Biochemist: The target is a ubiquitin-like domain-containing protein from Rhizophagus, with this sequence: MDDNNITINCLIIPIGKLMNIPCIKVMQSITIGRSRGYSELKTAIQSRLGVPFNQIPLKICIIQVGSTIEREMDMHEDFIDIFDEEPKAEHFHFTVYPK

The starting minibinder is: DKYKKLETEIVPIGDEAQITVRLFLDVKDPKKVKGPVGIAKKDGDDYRLEIIITVPRKNAEKLGKALAKLAISLFERFVLNQ

In silico complex, binder last:
């Protein structure tokens, strides 16, 4: 049991500059340090997207648990600030849009 | 306008599952379909939103339901409210 890591489900919305991403990349399940935040998440998503999509500016939104309501992730937030408890594997936690 | 119907399809592929959510649009004025063009596609005389993802098979039913709700929310934000 690693209390330092979380696994988060990121849904990459295939609109605009992201419209041609392969379907297998639309859902990204990322395991990342709990004390990490916006910058590390953005870098991880860009790495998963790969060339040529990894240069597209991204907007990352947090999905409120139990709803479809989103808010933009603050660049200074870490996952400790966002998650009071372990994120569940059967939920989406973030949406990602082209900026 | 509102959507015509929602389809959710879950196809197991080994330890994974492919989830397809299709939202068929009932749009009288094609100019209303102008938001995030990449998600709204023409299908004959109609328009649809289509999202395809691959997830672990054990989570597919719950993630499929969540994706359907998100697809409706995206439709409301990007198709109807543009």

Structural biologist: All the structures and binding outcomes here come from computation rather than measurement.

Biochemist: What does the first step, N59S in the binder, do?

Structural biologist: It is predicted to bind far worse. N59, on the binder's helix, rests against target A89. With serine, no reliable placement of the binder emerges, so I can only infer that the shorter side chain fits poorly.

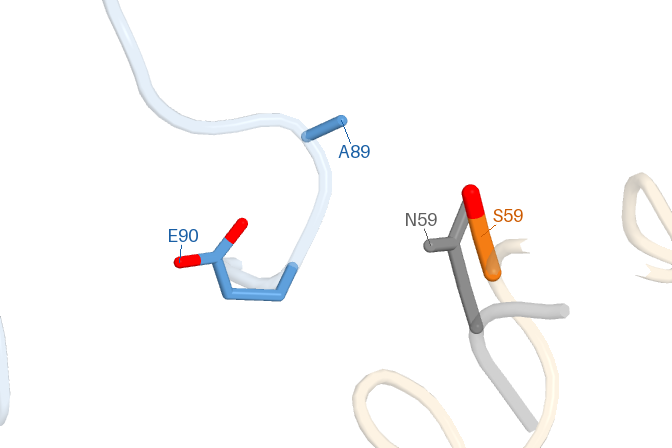
N59S beside target A89 and E90, with the old side chain gray, the new one orange and target residues blue. Dashes in these pictures mark polar contacts in a single prediction; the description keeps to bonds found in a majority of the models.

Biochemist: What about L63Y together with L67W?

Structural biologist: Predicted binding is much worse. On the binder's helix, L63 contacts target E90, H91 and F92, while L67 meets target L11 and F92. The larger rings may crowd this patch, but the variant's position is uncertain, and neither change can be blamed alone.

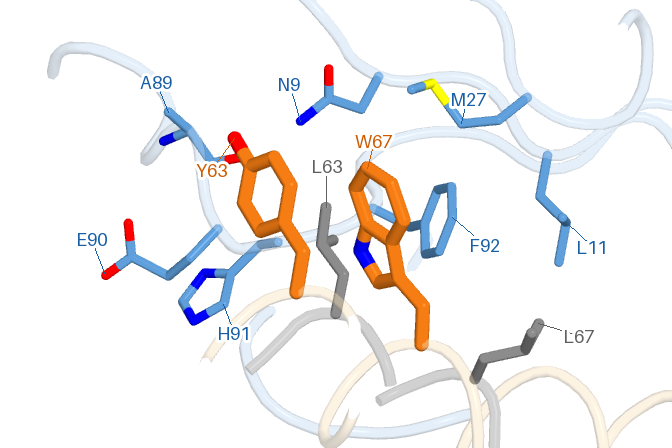
L63Y and L67W with target N9, L11, M27 and A89 through F92.

Biochemist: And N59D?

Structural biologist: This is also predicted to bind far worse. Aspartate still touches target A89, but puts a negative charge near target E90. Since it closely matches asparagine in size, repulsion is a plausible cause.

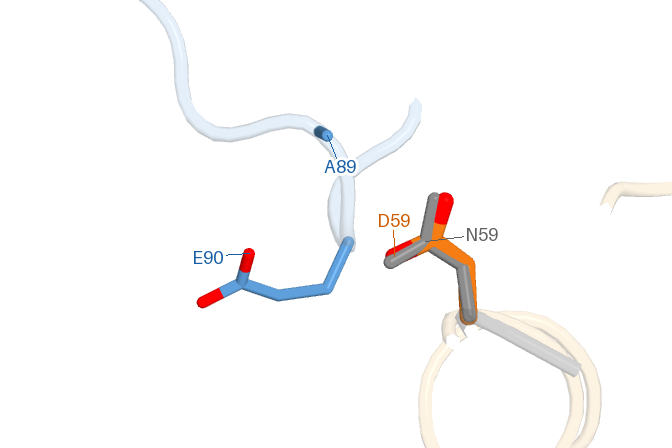
N59D next to target A89 and E90.

Biochemist: Further along the helix, how does R77N fare?

Structural biologist: Far worse, according to the prediction. Binder R77 forms a salt bridge with target E70 and a hydrogen bond to target Y97. Asparagine lacks both the charge and the reach, which may explain why no dependable complex appears.

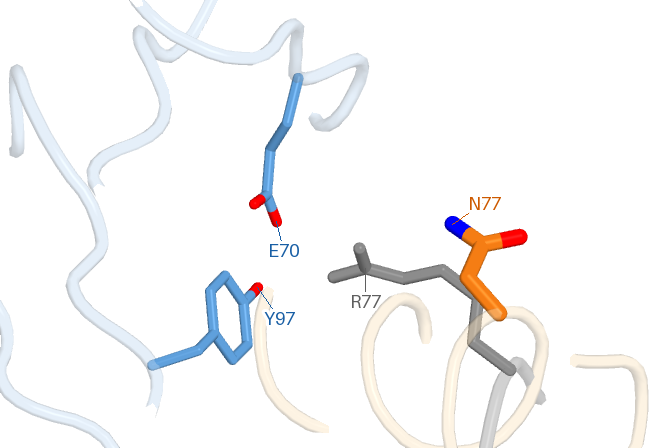
R77N with target E70 and Y97.

Biochemist: What happens with I52T and T54I?

Structural biologist: The pair is predicted to bind better, and both enter the incumbent, the best design so far, on which each step builds. On this binder strand, position 52 keeps its contact with target C23. Binder T54 only grazes target M27, whereas I54 settles against target I24. That hydrophobic contact may help, though the two changes cannot be credited separately.

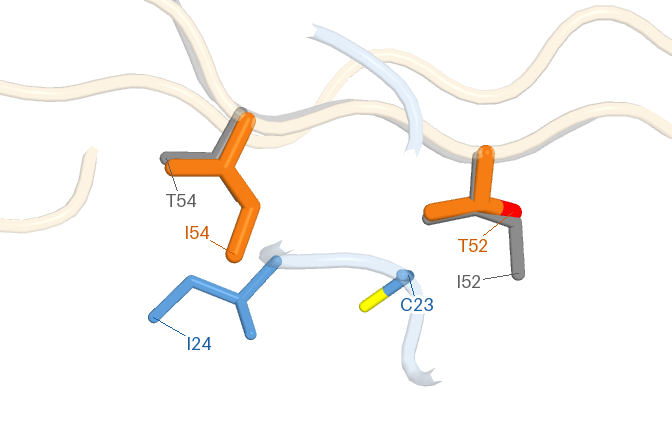
I52T and T54I beside target C23 and I24.

Biochemist: How does L63V compare with that incumbent?

Structural biologist: It is predicted to bind much worse. Valine keeps target F92 but loses E90 and H91, and binder N59 parts from target A89. Leucine's extra length seems to matter for holding this target loop.

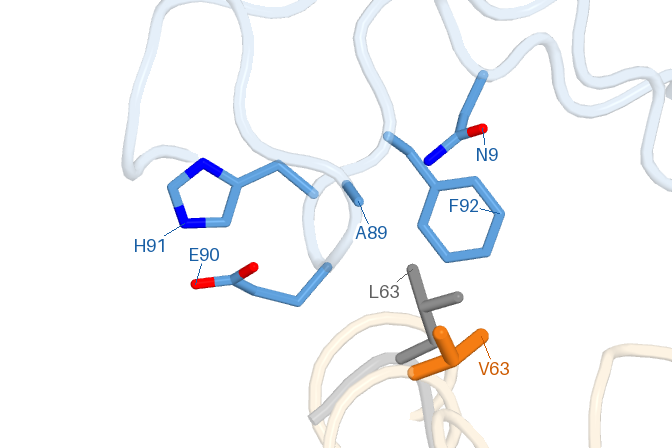
L63V with target N9 and A89 through F92.

Biochemist: What does reversing a charge with K69E do?

Structural biologist: Predicted binding is about the same, so the incumbent stays. Either side chain on the helix merely brushes target T68, suggesting that charge matters little here. Binder I39 gains contact with target I15, to no evident benefit.

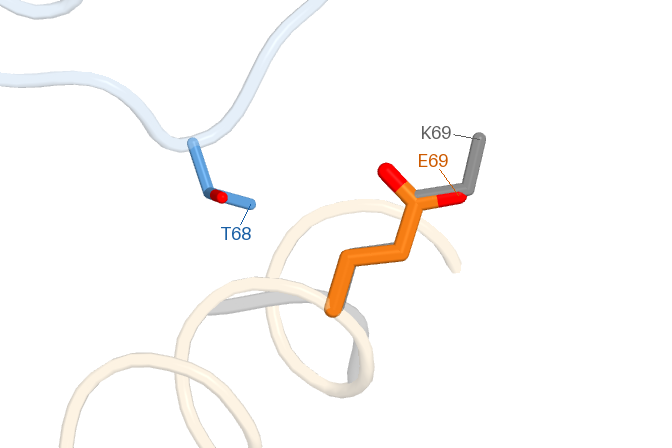
K69E near target T68.

Biochemist: And V55Y combined with N59I?

Structural biologist: That variant is predicted to bind far worse. In the incumbent, V55 on the strand lies against target M27, and binder N59 against target A89. Added bulk or the lost amide could be responsible, but the new complex is too uncertain to say.

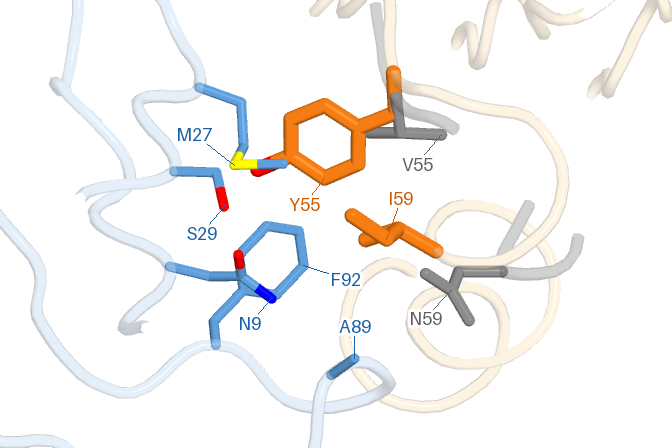
V55Y and N59I laid onto the earlier design's pose, with target N9, M27, S29, A89 and F92.

Biochemist: What does L63Y do by itself?

Structural biologist: Modelled binding is much worse. Tyrosine keeps target E90 and F92 and hydrogen-bonds to the backbone of target A89, but gives up H91. Binder N59 shifts from target A89 to E90, binder L67 loses target F92, and binder S73 loses target T68. The ring appears to disturb packing along the helix, costing more than the hydrogen bond returns.

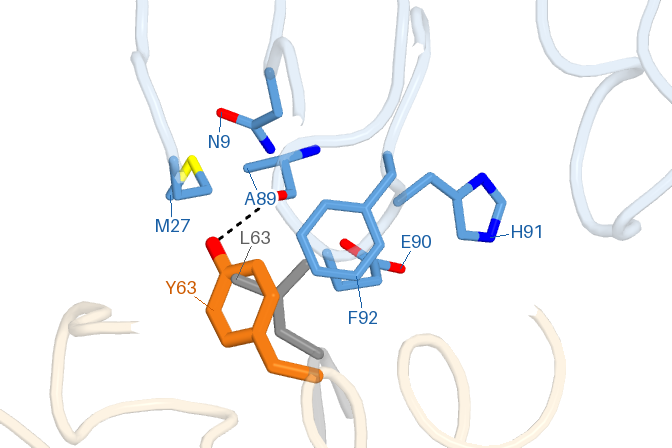
L63Y among target N9, M27 and A89 through F92.

Biochemist: How about I39W, in a binder loop?

Structural biologist: It is predicted to bind about as well, and is not kept. Isoleucine contacts target P14, while tryptophan spreads across I13, P14 and I15. Binder I51 also picks up target P14 and V26. The contacts do not explain why this brings no gain.

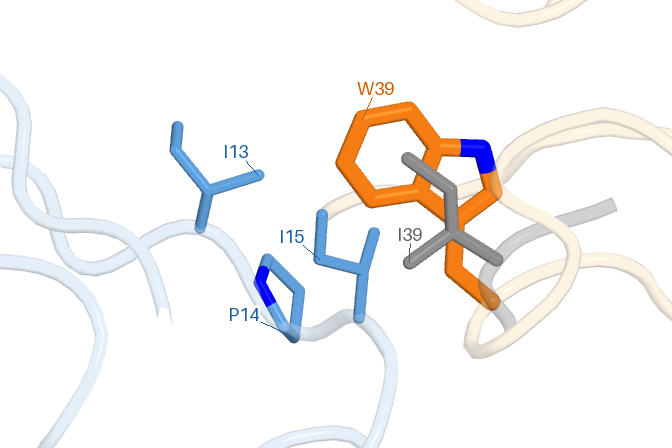
I39W with target I13, P14 and I15.

Biochemist: And F78I, on the helix?

Structural biologist: Predicted binding hardly moves, and F78 stays. Phenylalanine leans on target Y97, whereas isoleucine only skims target I15. Meanwhile, binder V37 and I39 gain target M19 and I15, respectively. Either these compensate, or the aromatic contact contributes little.

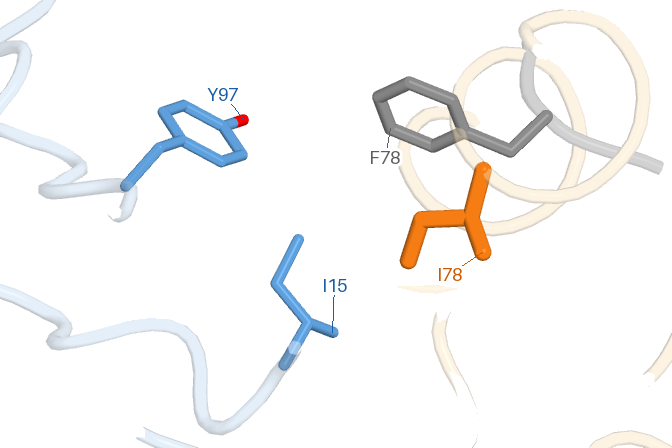
F78I near target I15 and Y97.

Biochemist: What comes of S73F?

Structural biologist: It is predicted to bind worse. Serine on the helix touches target T68, and phenylalanine adds target E70, while binder R77 ends up near the similarly charged target K59. Perhaps the nonpolar ring unsettles the surroundings of the salt bridge.

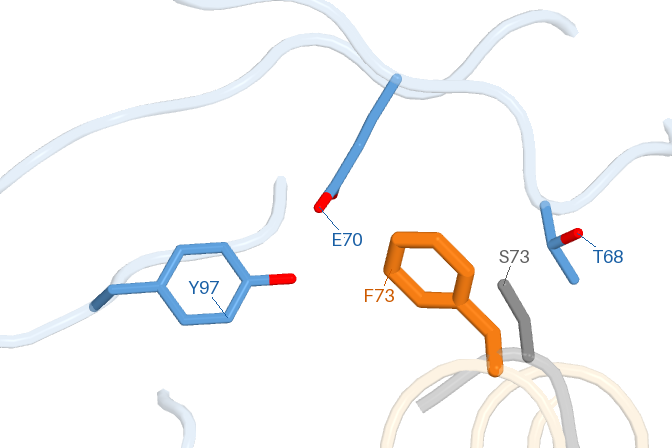
S73F with target T68, E70 and Y97.

Biochemist: What about A66Y?

Structural biologist: This change is predicted to bind better and joins the incumbent. From the helix, alanine reaches only target F92. Tyrosine lies against target G66, S67, H91 and F92, and hydrogen-bonds to the backbone of G66 and S67. It seems to fill available space between two target loops, its ring supplying packing and its hydroxyl a polar partner.

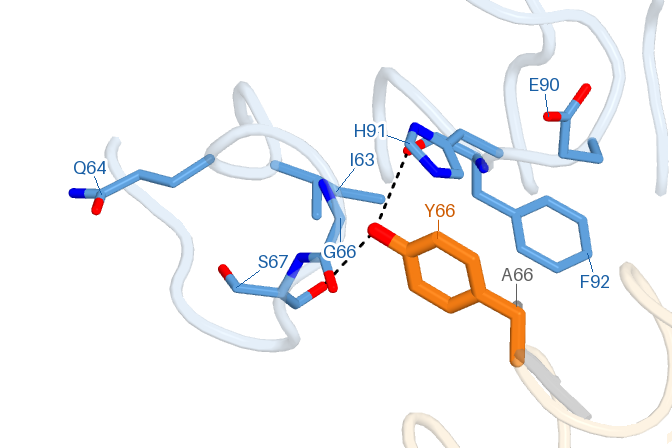
A66Y with target residues including G66, S67, H91 and F92.

Biochemist: On that background, how do T52V and N59M fare?

Structural biologist: Together they are predicted to bind far worse. Binder T52 and N59 contact target C23 and A89, respectively, but the variant cannot be placed with confidence. The other replacements of N59 make it the likelier culprit, although this step does not isolate it.

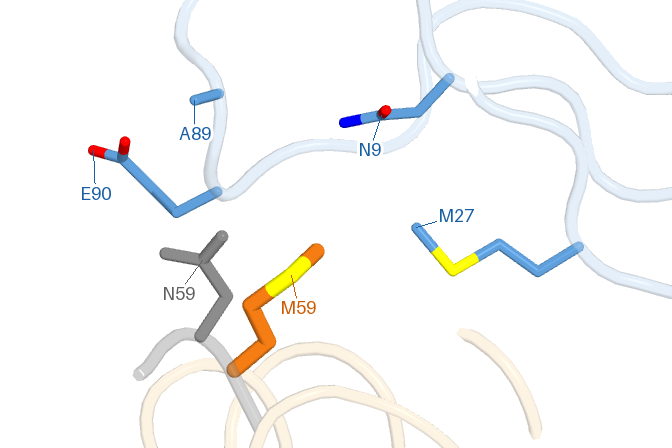
N59M with target N9, M27, A89 and E90.

Biochemist: And A71V?

Structural biologist: The variant is predicted to bind better and becomes the incumbent. Neither residue at this helix position touches the target consistently, though binder L74 regains a contact with target I13 seen in the starting design. Valine might adjust the binder's internal packing, but direct contacts do not explain the gain.

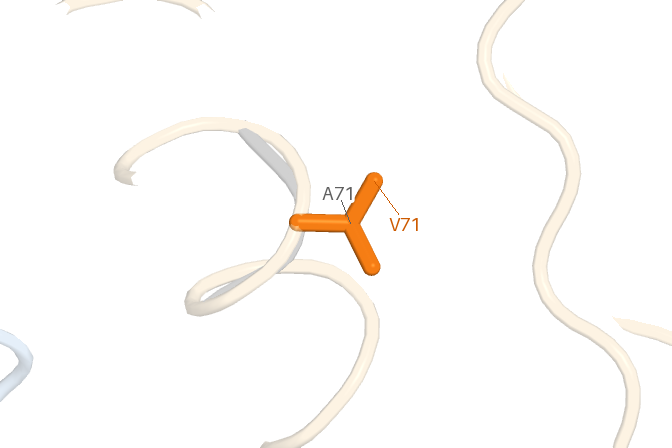
A71V, with no target residue close enough to be drawn.

Biochemist: What do V37Q and L70I do together?

Structural biologist: Predicted binding is essentially unchanged, so neither is carried forward. In the binder's loop, Q37 adds contact with target M19 and keeps V37's hydrogen bond to target G16, which joins backbone to backbone. On the helix, position 70 keeps target F92 and trades target T68 for L11. Both changes may be tolerated, or their effects may cancel.

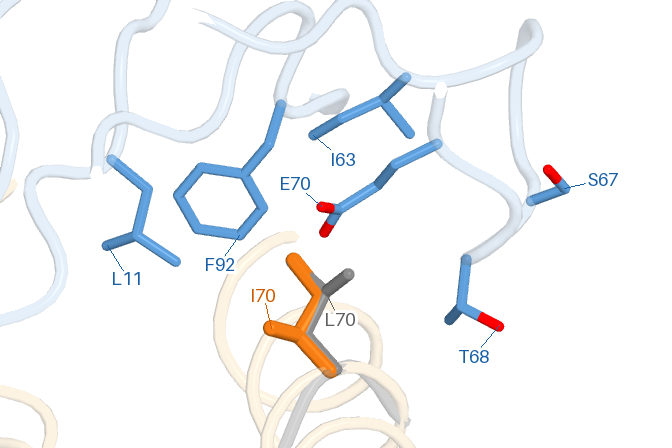
L70I with target L11, I63, S67, T68, E70 and F92.

Biochemist: Which design is best overall?

Structural biologist: The one carrying I52T, T54I, A66Y and A71V. It is predicted to bind far better than the start, with a confidently modelled interface. Its sequence is: DKYKKLETEIVPIGDEAQITVRLFLDVKDPKKVKGPVGIAKKDGDDYRLEITIIVPRKNAEKLGKYLAKLVISLFERFVLNQ

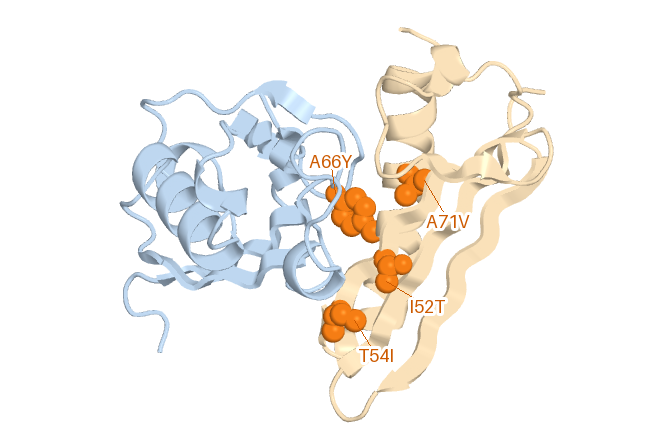
The whole final complex, with the target pale blue, the binder pale orange and side chains that differ from the start as orange spheres.

Biochemist: So what does this target want from a binder?

Structural biologist: The predictions favor hydrophobic packing around target F92, supplied by binder I53, L63, L67 and L70, with tyrosine at binder position 66 reaching the neighboring target backbone. Along the binder's strand, they favor T52 paired with I54 against target C23 and I24, while V55 covers target M27. On the helix, they prefer neutral asparagine at 59, arginine at 77 facing target E70 and Y97, and valine over alanine at 71.

They disfavor replacing binder N59, shortening L63 or making it aromatic, swapping R77 for a short neutral residue, and putting phenylalanine at 73. Binder positions 39, 69 and 78 look more forgiving, but extra contacts alone do not ensure better predicted binding.